# Antibody Fv design against an Actinomycetes YlxR family protein

Target, a YlxR family protein: MRTCVGCRHRTSNSELLRVVAESGPSGSVAVPDPGRRRRGRGAWVHPDPKCLRRAERRRAFPRALRVAGPVDTSVVQEHLSGRSSGQGAHVMTDAGSVPRQASEGKQVDPS

Starting Fv (binder residues are marked HC or LC for heavy or light chain, unmarked residues are the target's, and each chain is numbered sequentially): VH: QVQLVQSGAEVKKPGASVKVSCKASGYTSTGYYFVWVRQAPGQGLEWMGDLSWFFGFAFYSENFKGRVTMTRDTSTSTVYMELSSLRSEDTAVYYCARLNTTNPDDVHWGQGTLVTVSS VL: DIQMTQSPSSLSASVGDRVTITCQASQDDDGFSSWYQQKPGKAPKLLIYYTEILVDGVPSRFSGSGSGQDYTLTISSLQPEDFATYYCLQSSFDSNTFGQGTKLEIK

The predicted pose of the binder on its target:
Amino acid sequence: MRTCVGCRHRTSNSELLRVVAESGPSGSVAVPDPGRRRRGRGAWVHPDPKCLRRAERRRAFPRALRVAGPVDTSVVQEHLSGRSSGQGAHVMTDAGSVPRQASEGKQVDPS
Amino acid sequence: QVQLVQSGAEVKKPGASVKVSCKASGYTSTGYYFVWVRQAPGQGLEWMGDLSWFFGFAFYSENFKGRVTMTRDTSTSTVYMELSSLRSEDTAVYYCARLNTTNPDDVHWGQGTLVTVSS
Amino acid sequence: DIQMTQSPSSLSASVGDRVTITCQASQDDDGFSSWYQQKPGKAPKLLIYYTEILVDGVPSRFSGSGSGQDYTLTISSLQPEDFATYYCLQSSFDSNTFGQGTKLEIK
Repeated sequence: MRTCVGCRHRTSNSELLRVVAESGPSGSVAVPDPGRRRRGRGAWVHPDPKCLRRAERRRAFPRALRVAGPVDTSVVQEHLSGRSSGQGAHVMTDAGSVPRQASEGKQVDPS
Repeated sequence: QVQLVQSGAEVKKPGASVKVSCKASGYTSTGYYFVWVRQAPGQGLEWMGDLSWFFGFAFYSENFKGRVTMTRDTSTSTVYMELSSLRSEDTAVYYCARLNTTNPDDVHWGQGTLVTVSS
Repeated sequence: DIQMTQSPSSLSASVGDRVTITCQASQDDDGFSSWYQQKPGKAPKLLIYYTEILVDGVPSRFSGSGSGQDYTLTISSLQPEDFATYYCLQSSFDSNTFGQGTKLEIK
């Protein structure tokens, strides 16, 4: 169980997006961590743009992430729009092996 | 160099609606919100609501919830505030402002729109 | 919505004085206060956000403080150009609320 920093409701971790702080060119950046693999202090928010706005309105991210100054949430906003999932799909995957040849054996990129 | 240009003054009768536009010059990105604030003659400022530019949703003050609607048109970089069921108490200057959640110093105001409600 | 009680409603002071304006929120919402200056016929100007952070270009004689329900704007040495009306703005979950304003007159 975790508390959404936006609406302050306590709910299952499975219902929330974990967000961590990272350094960016202009200060701290909130970075989505949907896989829960990033190290450091996390904040938890419903994956709902209204809860993101509630958190911004109340200065919740600087407090929860323990960083000074404003926190850039644009990457979280883009994540909530679904844009980041589309971006990944457009990268040419290959990885492949090389050649031989072959026209056969086009490898599907691992997911 | 961002400028917010609002529509011109309006005179309305009680019971009518008014829709004020606010056009932003320059680029508006994912981190921006548009706020509407009004000021009746000789009175203080009153927050009406704010609109997410990127997502298009708005939060409204309870004093206006049910009478106010905020929308945007991304193709013209314009936001709108519509206030319905007008009363004489709604006579005020209506301001729009653009705010940046990433940089609170990045705030710009429109010039204001006088709406007069009289019988 | 949170109610904001701003005081005083008006204030007369001399150049060089220390001026203090207060706002009290009706409940503690873990929010913060912003402070705006407005001169006649002009749109409001943001001075302070996140309770205590000065906007770039705002003179250092302005400062903000507070927490919980009580917030303060201070002008440490009043200047003639500080004649204006001042408003606090409290941010909360779904809304913002302005205080009633303080008209500052300079003698």

All structures and effects on binding here are computed predictions, not measurements.

## Mutant 1

Q: In CDR-H2, HC Phe55 packs against Pro49, Gln77, Leu80 and Ser81, and HC Phe57 against Pro49, Lys50 and Arg53. In CDR-L3, LC Ser95 grazes Arg57. How do HC F55W, HC F57S and LC S95T together affect the bound state?

A: It is predicted to be destabilised, so the starting Fv remains the working design. The pose shifts, HC Trp55 trades Gln77 for Arg53, and HC Ser57 offers only a backbone hydrogen bond to Arg53. Lost aromatic packing may contribute, though no change is isolated.

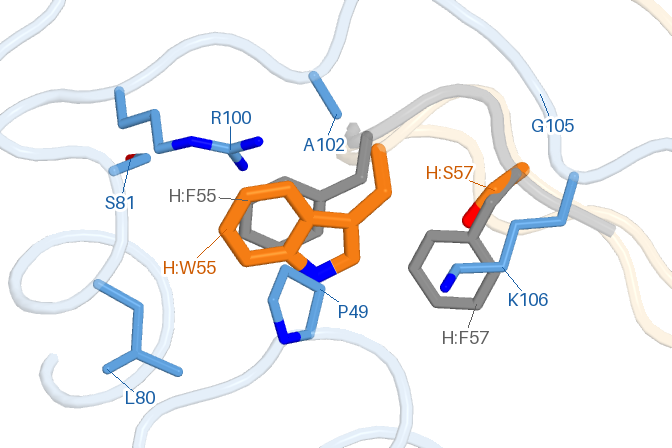
HC F55W and F57S near Pro49, Leu80 and Ser81, with the old binder laid onto the new pose (old side chains gray, new orange, target blue). Here and below, any dashes link polar atoms that lie close in one sampled model; the discussion ignores those that don't recur across predictions.

## Mutant 2

Q: HC Tyr33 (CDR-H1) touches Arg53 and hydrogen-bonds to Glu56. HC Phe59 (CDR-H2) lies against Lys50, Arg53 and Arg54. LC Phe93 (CDR-L3) contacts Arg8, Arg58 and, through its backbone, Arg57. True or false: HC Y33F, HC F59D and LC F93W together cost binding.

A: True; the predicted loss is large. HC Asp59 forms a salt bridge with Arg57 but abandons the ring's partners. HC Phe33 cannot hydrogen-bond to Glu56, and LC Trp93 reaches Cys7 but loses Arg57. The new charge pair apparently cannot offset the combined losses.

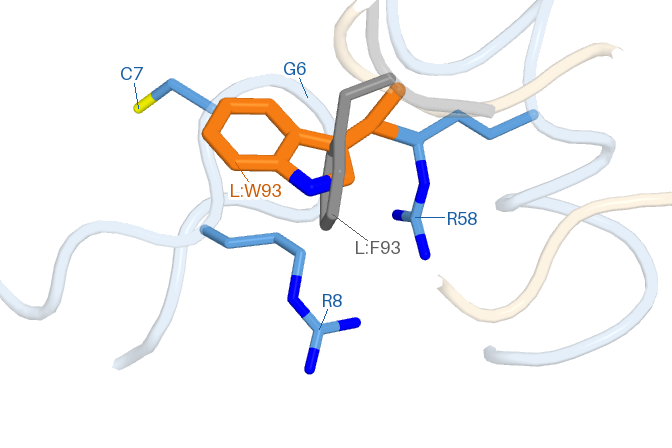
LC F93W beside Cys7, Arg8 and Arg58.

## Mutant 3

Q: HC Phe57 and HC Phe59 cover Pro49, Lys50, Arg53 and Arg54, while LC Asp94 (CDR-L3) pairs with Arg54. What do HC F57G, HC F59Q and LC D94Q do to binding?

A: They greatly weaken predicted binding, and no reliable pose emerges. Removing both rings and a salt bridge probably leaves this basic helix poorly held.

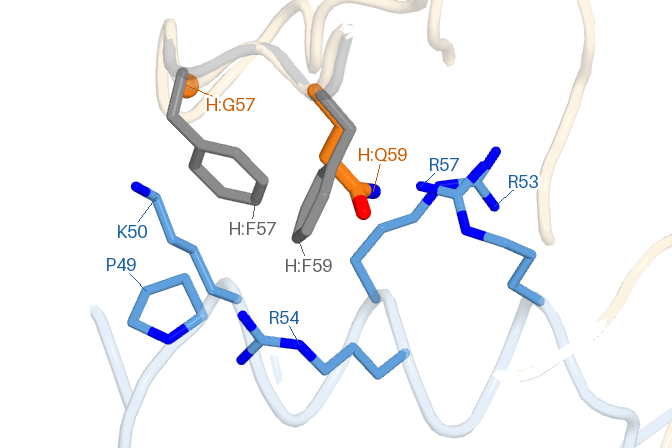
HC F57G and F59Q laid onto the working design's pose, near Lys50, Arg53 and Arg54.

## Mutant 4

Q: LC Ser95 only brushes Arg57. Briefly: LC S95T alone and binding?

A: It improves predicted binding, and this becomes the working design. Threonine also barely reaches Arg57, but the pose shifts, adding backbone hydrogen bonds from LC Asp94 to Arg57 and LC Asp30 to Arg63. The branched side chain may help indirectly by shaping the loop.

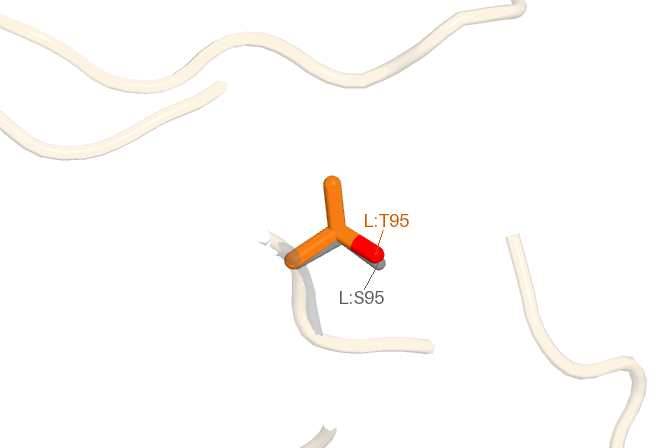
LC S95T, with the old binder laid onto the new pose and no target residue close enough to draw.

## Mutant 5

Q: LC Tyr50 (CDR-L2) rests on Arg59. If I introduce LC Y50L, does binding go down?

A: No, it is predicted to hold steady, and the change is not kept. Leucine still rests on Arg59 in a shifted pose, suggesting that this contact needs no ring.

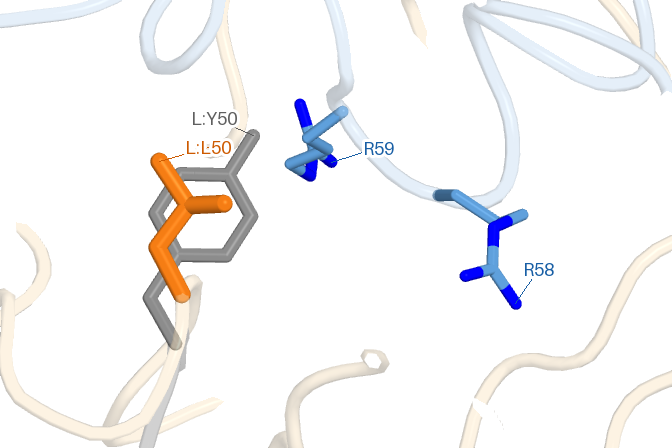
LC Y50L beside Arg58 and Arg59.

## Mutant 6

Q: HC Asp50 (CDR-H2) forms salt bridges with Arg53 and Arg57, HC Phe57 covers Pro49, Lys50 and Arg53, and LC Asn96 (CDR-L3) grazes Arg57. Does the mutant with HC D50F, HC F57L and LC N96R lose or gain affinity?

A: It loses much of its predicted affinity and has no dependable pose. Removing an acid while adding a positive charge near Arg57 plausibly causes repulsion, though the lost HC Phe57 ring may also matter.

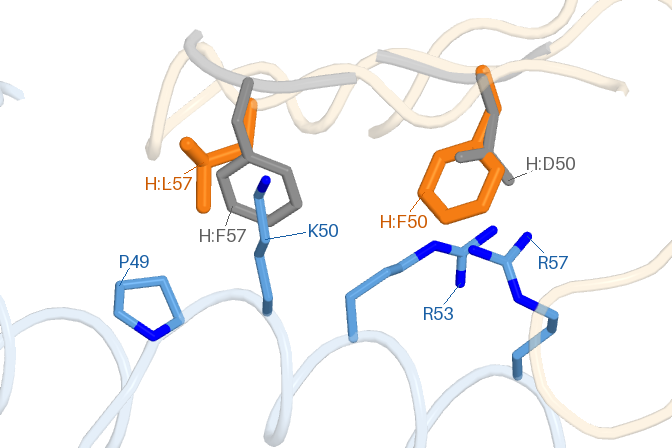
HC D50F and F57L laid onto the working design's pose, near Pro49, Arg53 and Arg57.

## Mutant 7

Q: HC Tyr27 (CDR-H1) has no persistent target contact. How would you characterise the impact of HC Y27N on the bound state?

A: The modelled bound state is about as stable, so tyrosine stays. The pose moves, but asparagine finds no lasting partner either.

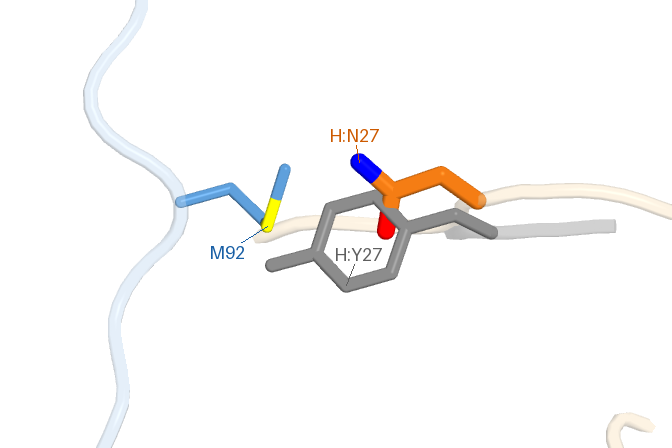
HC Y27N near Met92, with the old binder laid onto the new pose.

## Mutant 8

Q: LC Phe93 packs against Arg8 and Arg58, and its backbone hydrogen-bonds to Arg57. True or false: LC F93Y costs binding.

A: False; predicted binding is retained. Tyrosine makes the same contacts, so its hydroxyl seems to add nothing. The working design is unchanged.

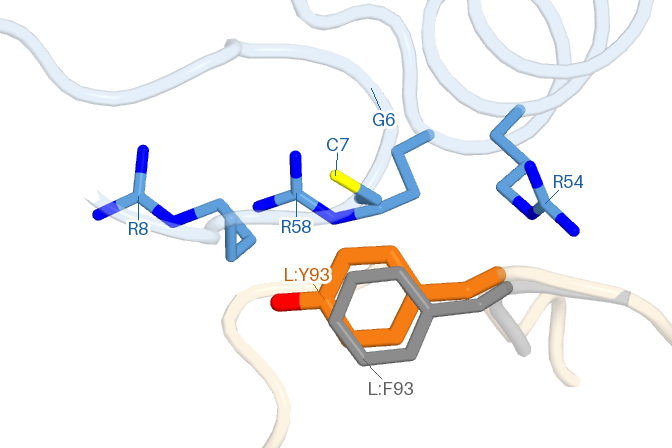
LC F93Y beside Arg8 and Arg58.

## Mutant 9

Q: HC Thr102 (CDR-H3) sits against Asp72. What does HC T102A do to binding?

A: It strengthens predicted binding and joins the working design. Alanine still touches Asp72, and the pose shifts. A smaller side chain may fit this target loop more easily, but the contacts alone do not explain the gain.

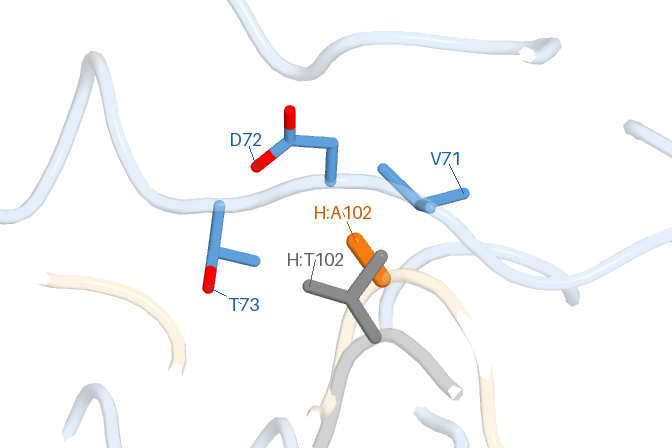
HC T102A beside Val71, Asp72 and Thr73.

## Mutant 10

Q: HC Phe57 covers Pro49, Lys50 and Arg53, HC Ala102 touches Asp72, and LC Thr95 skims Arg57. Briefly: HC F57D, HC A102S and LC T95S, and binding?

A: Together they impair predicted binding. Both serines keep their predecessors' contacts, but HC Asp57 hardly reaches Pro49 and Lys50 and loses Arg53. The missing ring and the undoing of both earlier gains could each contribute.

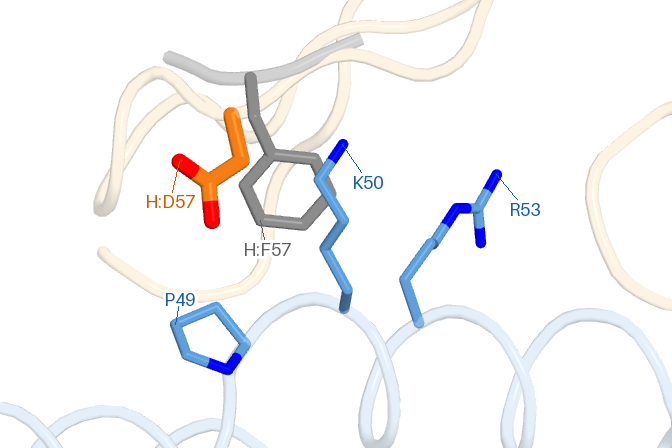
HC F57D near Pro49, Lys50 and Arg53.

## Mutant 11

Q: HC Phe59 lies against Lys50, Arg53 and Arg54. If I introduce HC F59Y, does binding go down?

A: Yes, predicted binding drops sharply. Tyrosine hydrogen-bonds to the Lys50 backbone, but the pose shifts and its ring trades Arg54 for Arg57. The site seems unable to accept a hydroxyl without disturbing the fit.

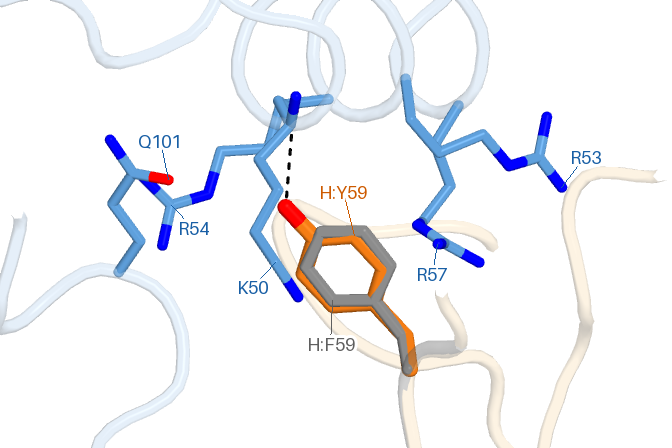
HC F59Y among Lys50, Arg53, Arg54 and Arg57, with the old binder laid onto the new pose.

## Mutant 12

Q: HC Thr30 (CDR-H1) lightly touches Ser74, Gln77 and Glu78. Does HC T30Q lose or gain affinity?

A: Neither, by prediction, so threonine stays. Glutamine makes hydrogen bonds with those residues, while LC Tyr49 loses Pro70. The new bonds may merely replace bonds to water.

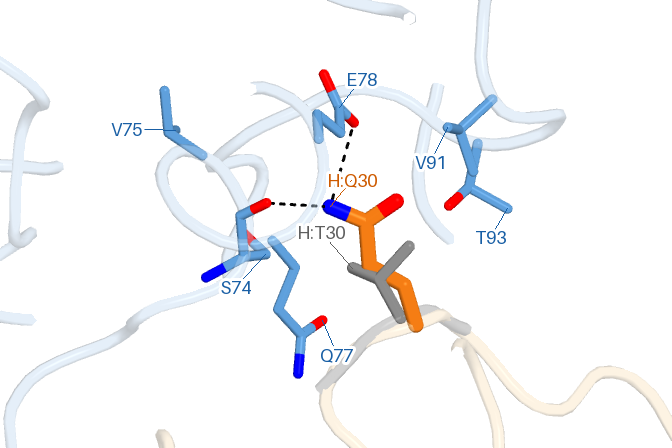
HC T30Q near Ser74, Gln77 and Glu78, with the old binder laid onto the new pose.

## Mutant 13

Q: Framework residue LC Tyr49 packs against Pro70. How does LC Y49F affect the bound state?

A: Its predicted stability is essentially unaltered, and the change is not kept. Phenylalanine scarcely reaches Pro70, while HC Thr30 settles against Ser74 and Gln77. The Pro70 contact looks dispensable or easily compensated.

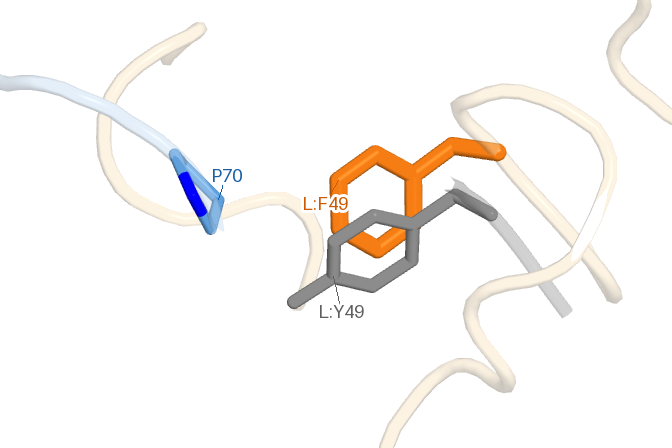
LC Y49F beside Pro70.

## Mutant 14

Q: HC Phe55 touches Pro49, Gln77 and Ser81, HC Asn103 (CDR-H3) has no lasting contact, and LC Phe93 meets Arg8, Arg57 and Arg58. True or false: HC F55W, HC N103R and LC F93S together cost binding.

A: False; predicted binding improves, and all three enter the working design. HC Trp55 adds Leu80 and Pro99 and hydrogen-bonds to Gln77. HC Arg103 has no steady partner, and LC Ser93 keeps Arg57 and Arg58. The larger indole may fill its site better, but it is not isolated and also appears in mutant 1, which fares worse.

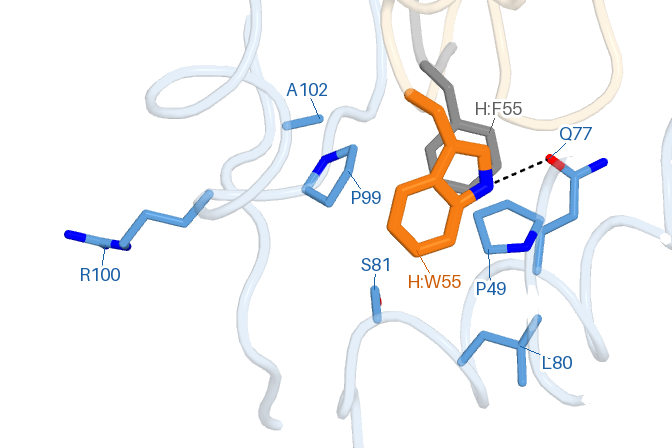
HC F55W among Pro49, Gln77, Leu80, Ser81 and Pro99.

## Mutant 15

Q: HC Thr28 (CDR-H1) shares a backbone hydrogen bond with Ala95, HC Phe57 covers Pro49, Lys50 and Arg53, and LC Phe32 (CDR-L1) meets Arg58 and Arg59. What do HC T28I, HC F57D and LC F32Y do to binding?

A: They weaken predicted binding. LC Tyr32 keeps its partners, but HC Ile28 loses Ala95 and HC Asp57 retains only Lys50. The heavy-chain losses are the likelier cause.

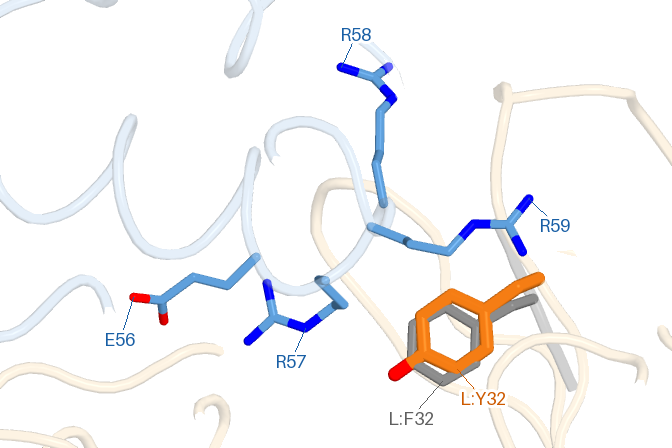
LC F32Y beside Arg58 and Arg59.

## Mutant 16

Q: HC Thr30 now packs against Ser74 and Gln77 and hydrogen-bonds to Glu78. Briefly: HC T30S and binding?

A: No notable effect is predicted, so threonine stays. Serine only brushes Ser74 and Gln77 and loses Glu78. As with glutamine, polar contacts here seem to matter little.

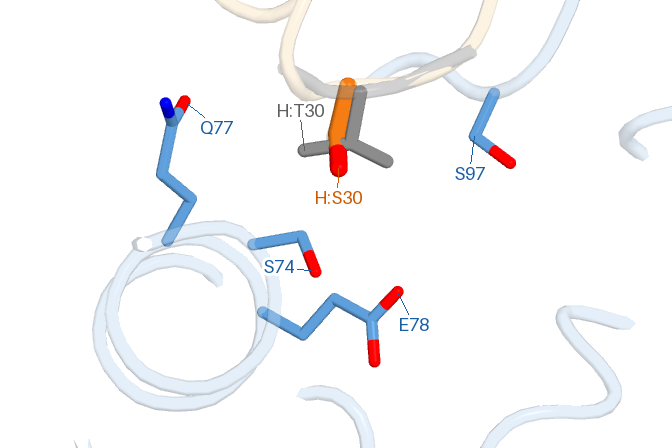
HC T30S near Ser74, Gln77 and Glu78.

## Mutant 17

Q: HC Phe59 now contacts Arg57 as well as Lys50, Arg53 and Arg54. If I introduce HC F59Y here, does binding go down?

A: Yes, predicted binding again falls steeply. Tyrosine keeps only Arg53, and the shifted pose separates HC Phe54 from Gln77 and Glu78. The hydroxyl again appears to unseat the ring.

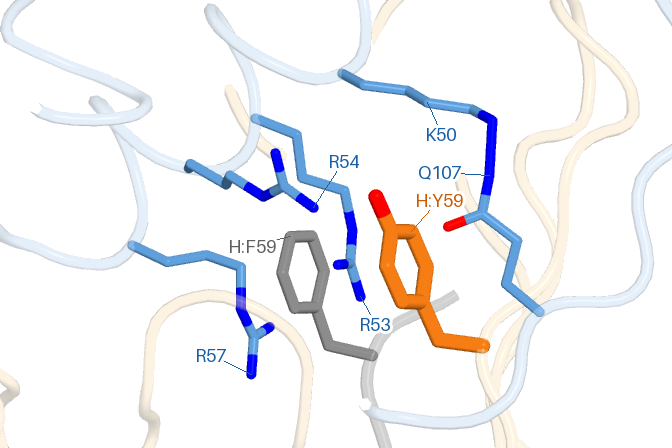
HC F59Y near Lys50, Arg53, Arg54 and Arg57.

## Mutant 18

Q: HC Gly26 (CDR-H1) grazes the target's Asp94, and HC Phe59 lies against Lys50, Arg53, Arg54 and Arg57. LC Asp29 (CDR-L1) pairs with Arg8 and hydrogen-bonds through its backbone to Arg58. Do HC G26S, HC F59R and LC D29T together lose or gain affinity?

A: Predicted affinity falls greatly, leaving no trustworthy pose. Placing arginine among basic residues while removing an acid probably creates repulsion, though no change is isolated.

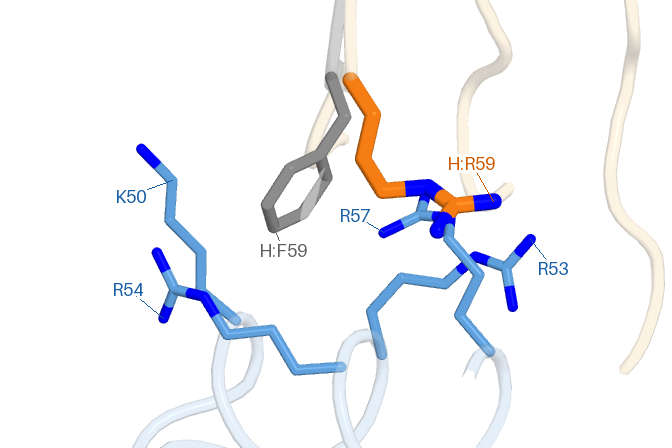
HC F59R laid onto the working design's pose, near Lys50, Arg53, Arg54 and Arg57.

## The final design

Mutant 14 is the overall best, with far better predicted binding than the start. It carries HC F55W, T102A and N103R, and LC F93S and S95T.

Final sequence: VH: QVQLVQSGAEVKKPGASVKVSCKASGYTSTGYYFVWVRQAPGQGLEWMGDLSWFWGFAFYSENFKGRVTMTRDTSTSTVYMELSSLRSEDTAVYYCARLNTARPDDVHWGQGTLVTVSS VL: DIQMTQSPSSLSASVGDRVTITCQASQDDDGFSSWYQQKPGKAPKLLIYYTEILVDGVPSRFSGSGSGQDYTLTISSLQPEDFATYYCLQSSSDTNTFGQGTKLEIK

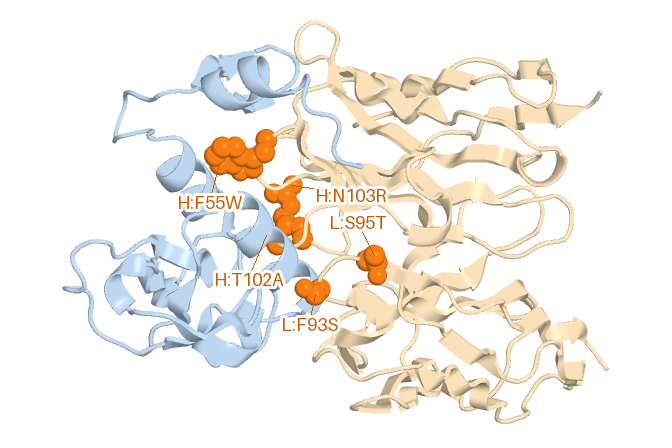
The final complex, with the target pale blue, the binder pale orange and the changed side chains as orange spheres.

## What this target wants

The predictions favor aromatic rings and acids against the basic helix carrying Lys50, Arg53, Arg54 and Arg57. Phenylalanine at HC 59 has the clearest support, since even tyrosine is strongly disfavored. Every mutant lacking HC Phe57 also fares worse, though always alongside other changes. HC Asp50 and LC Asp29, Asp30 and Asp94 supply salt bridges to the target's arginines.

Beside this helix, the favored design sets large aromatics, HC Phe54 and Trp55, against Gln77, Ser81 and Pro99. Alanine at HC 102 and threonine at LC 95 each help on their own, while HC 30 and LC 49, 50 and 93 tolerate some variation.

The predictions argue against stripping the CDR-H2 rings, removing the acids or pointing positive charges at the basic helix. Extra hydrogen bonds alone do not reliably improve predicted binding.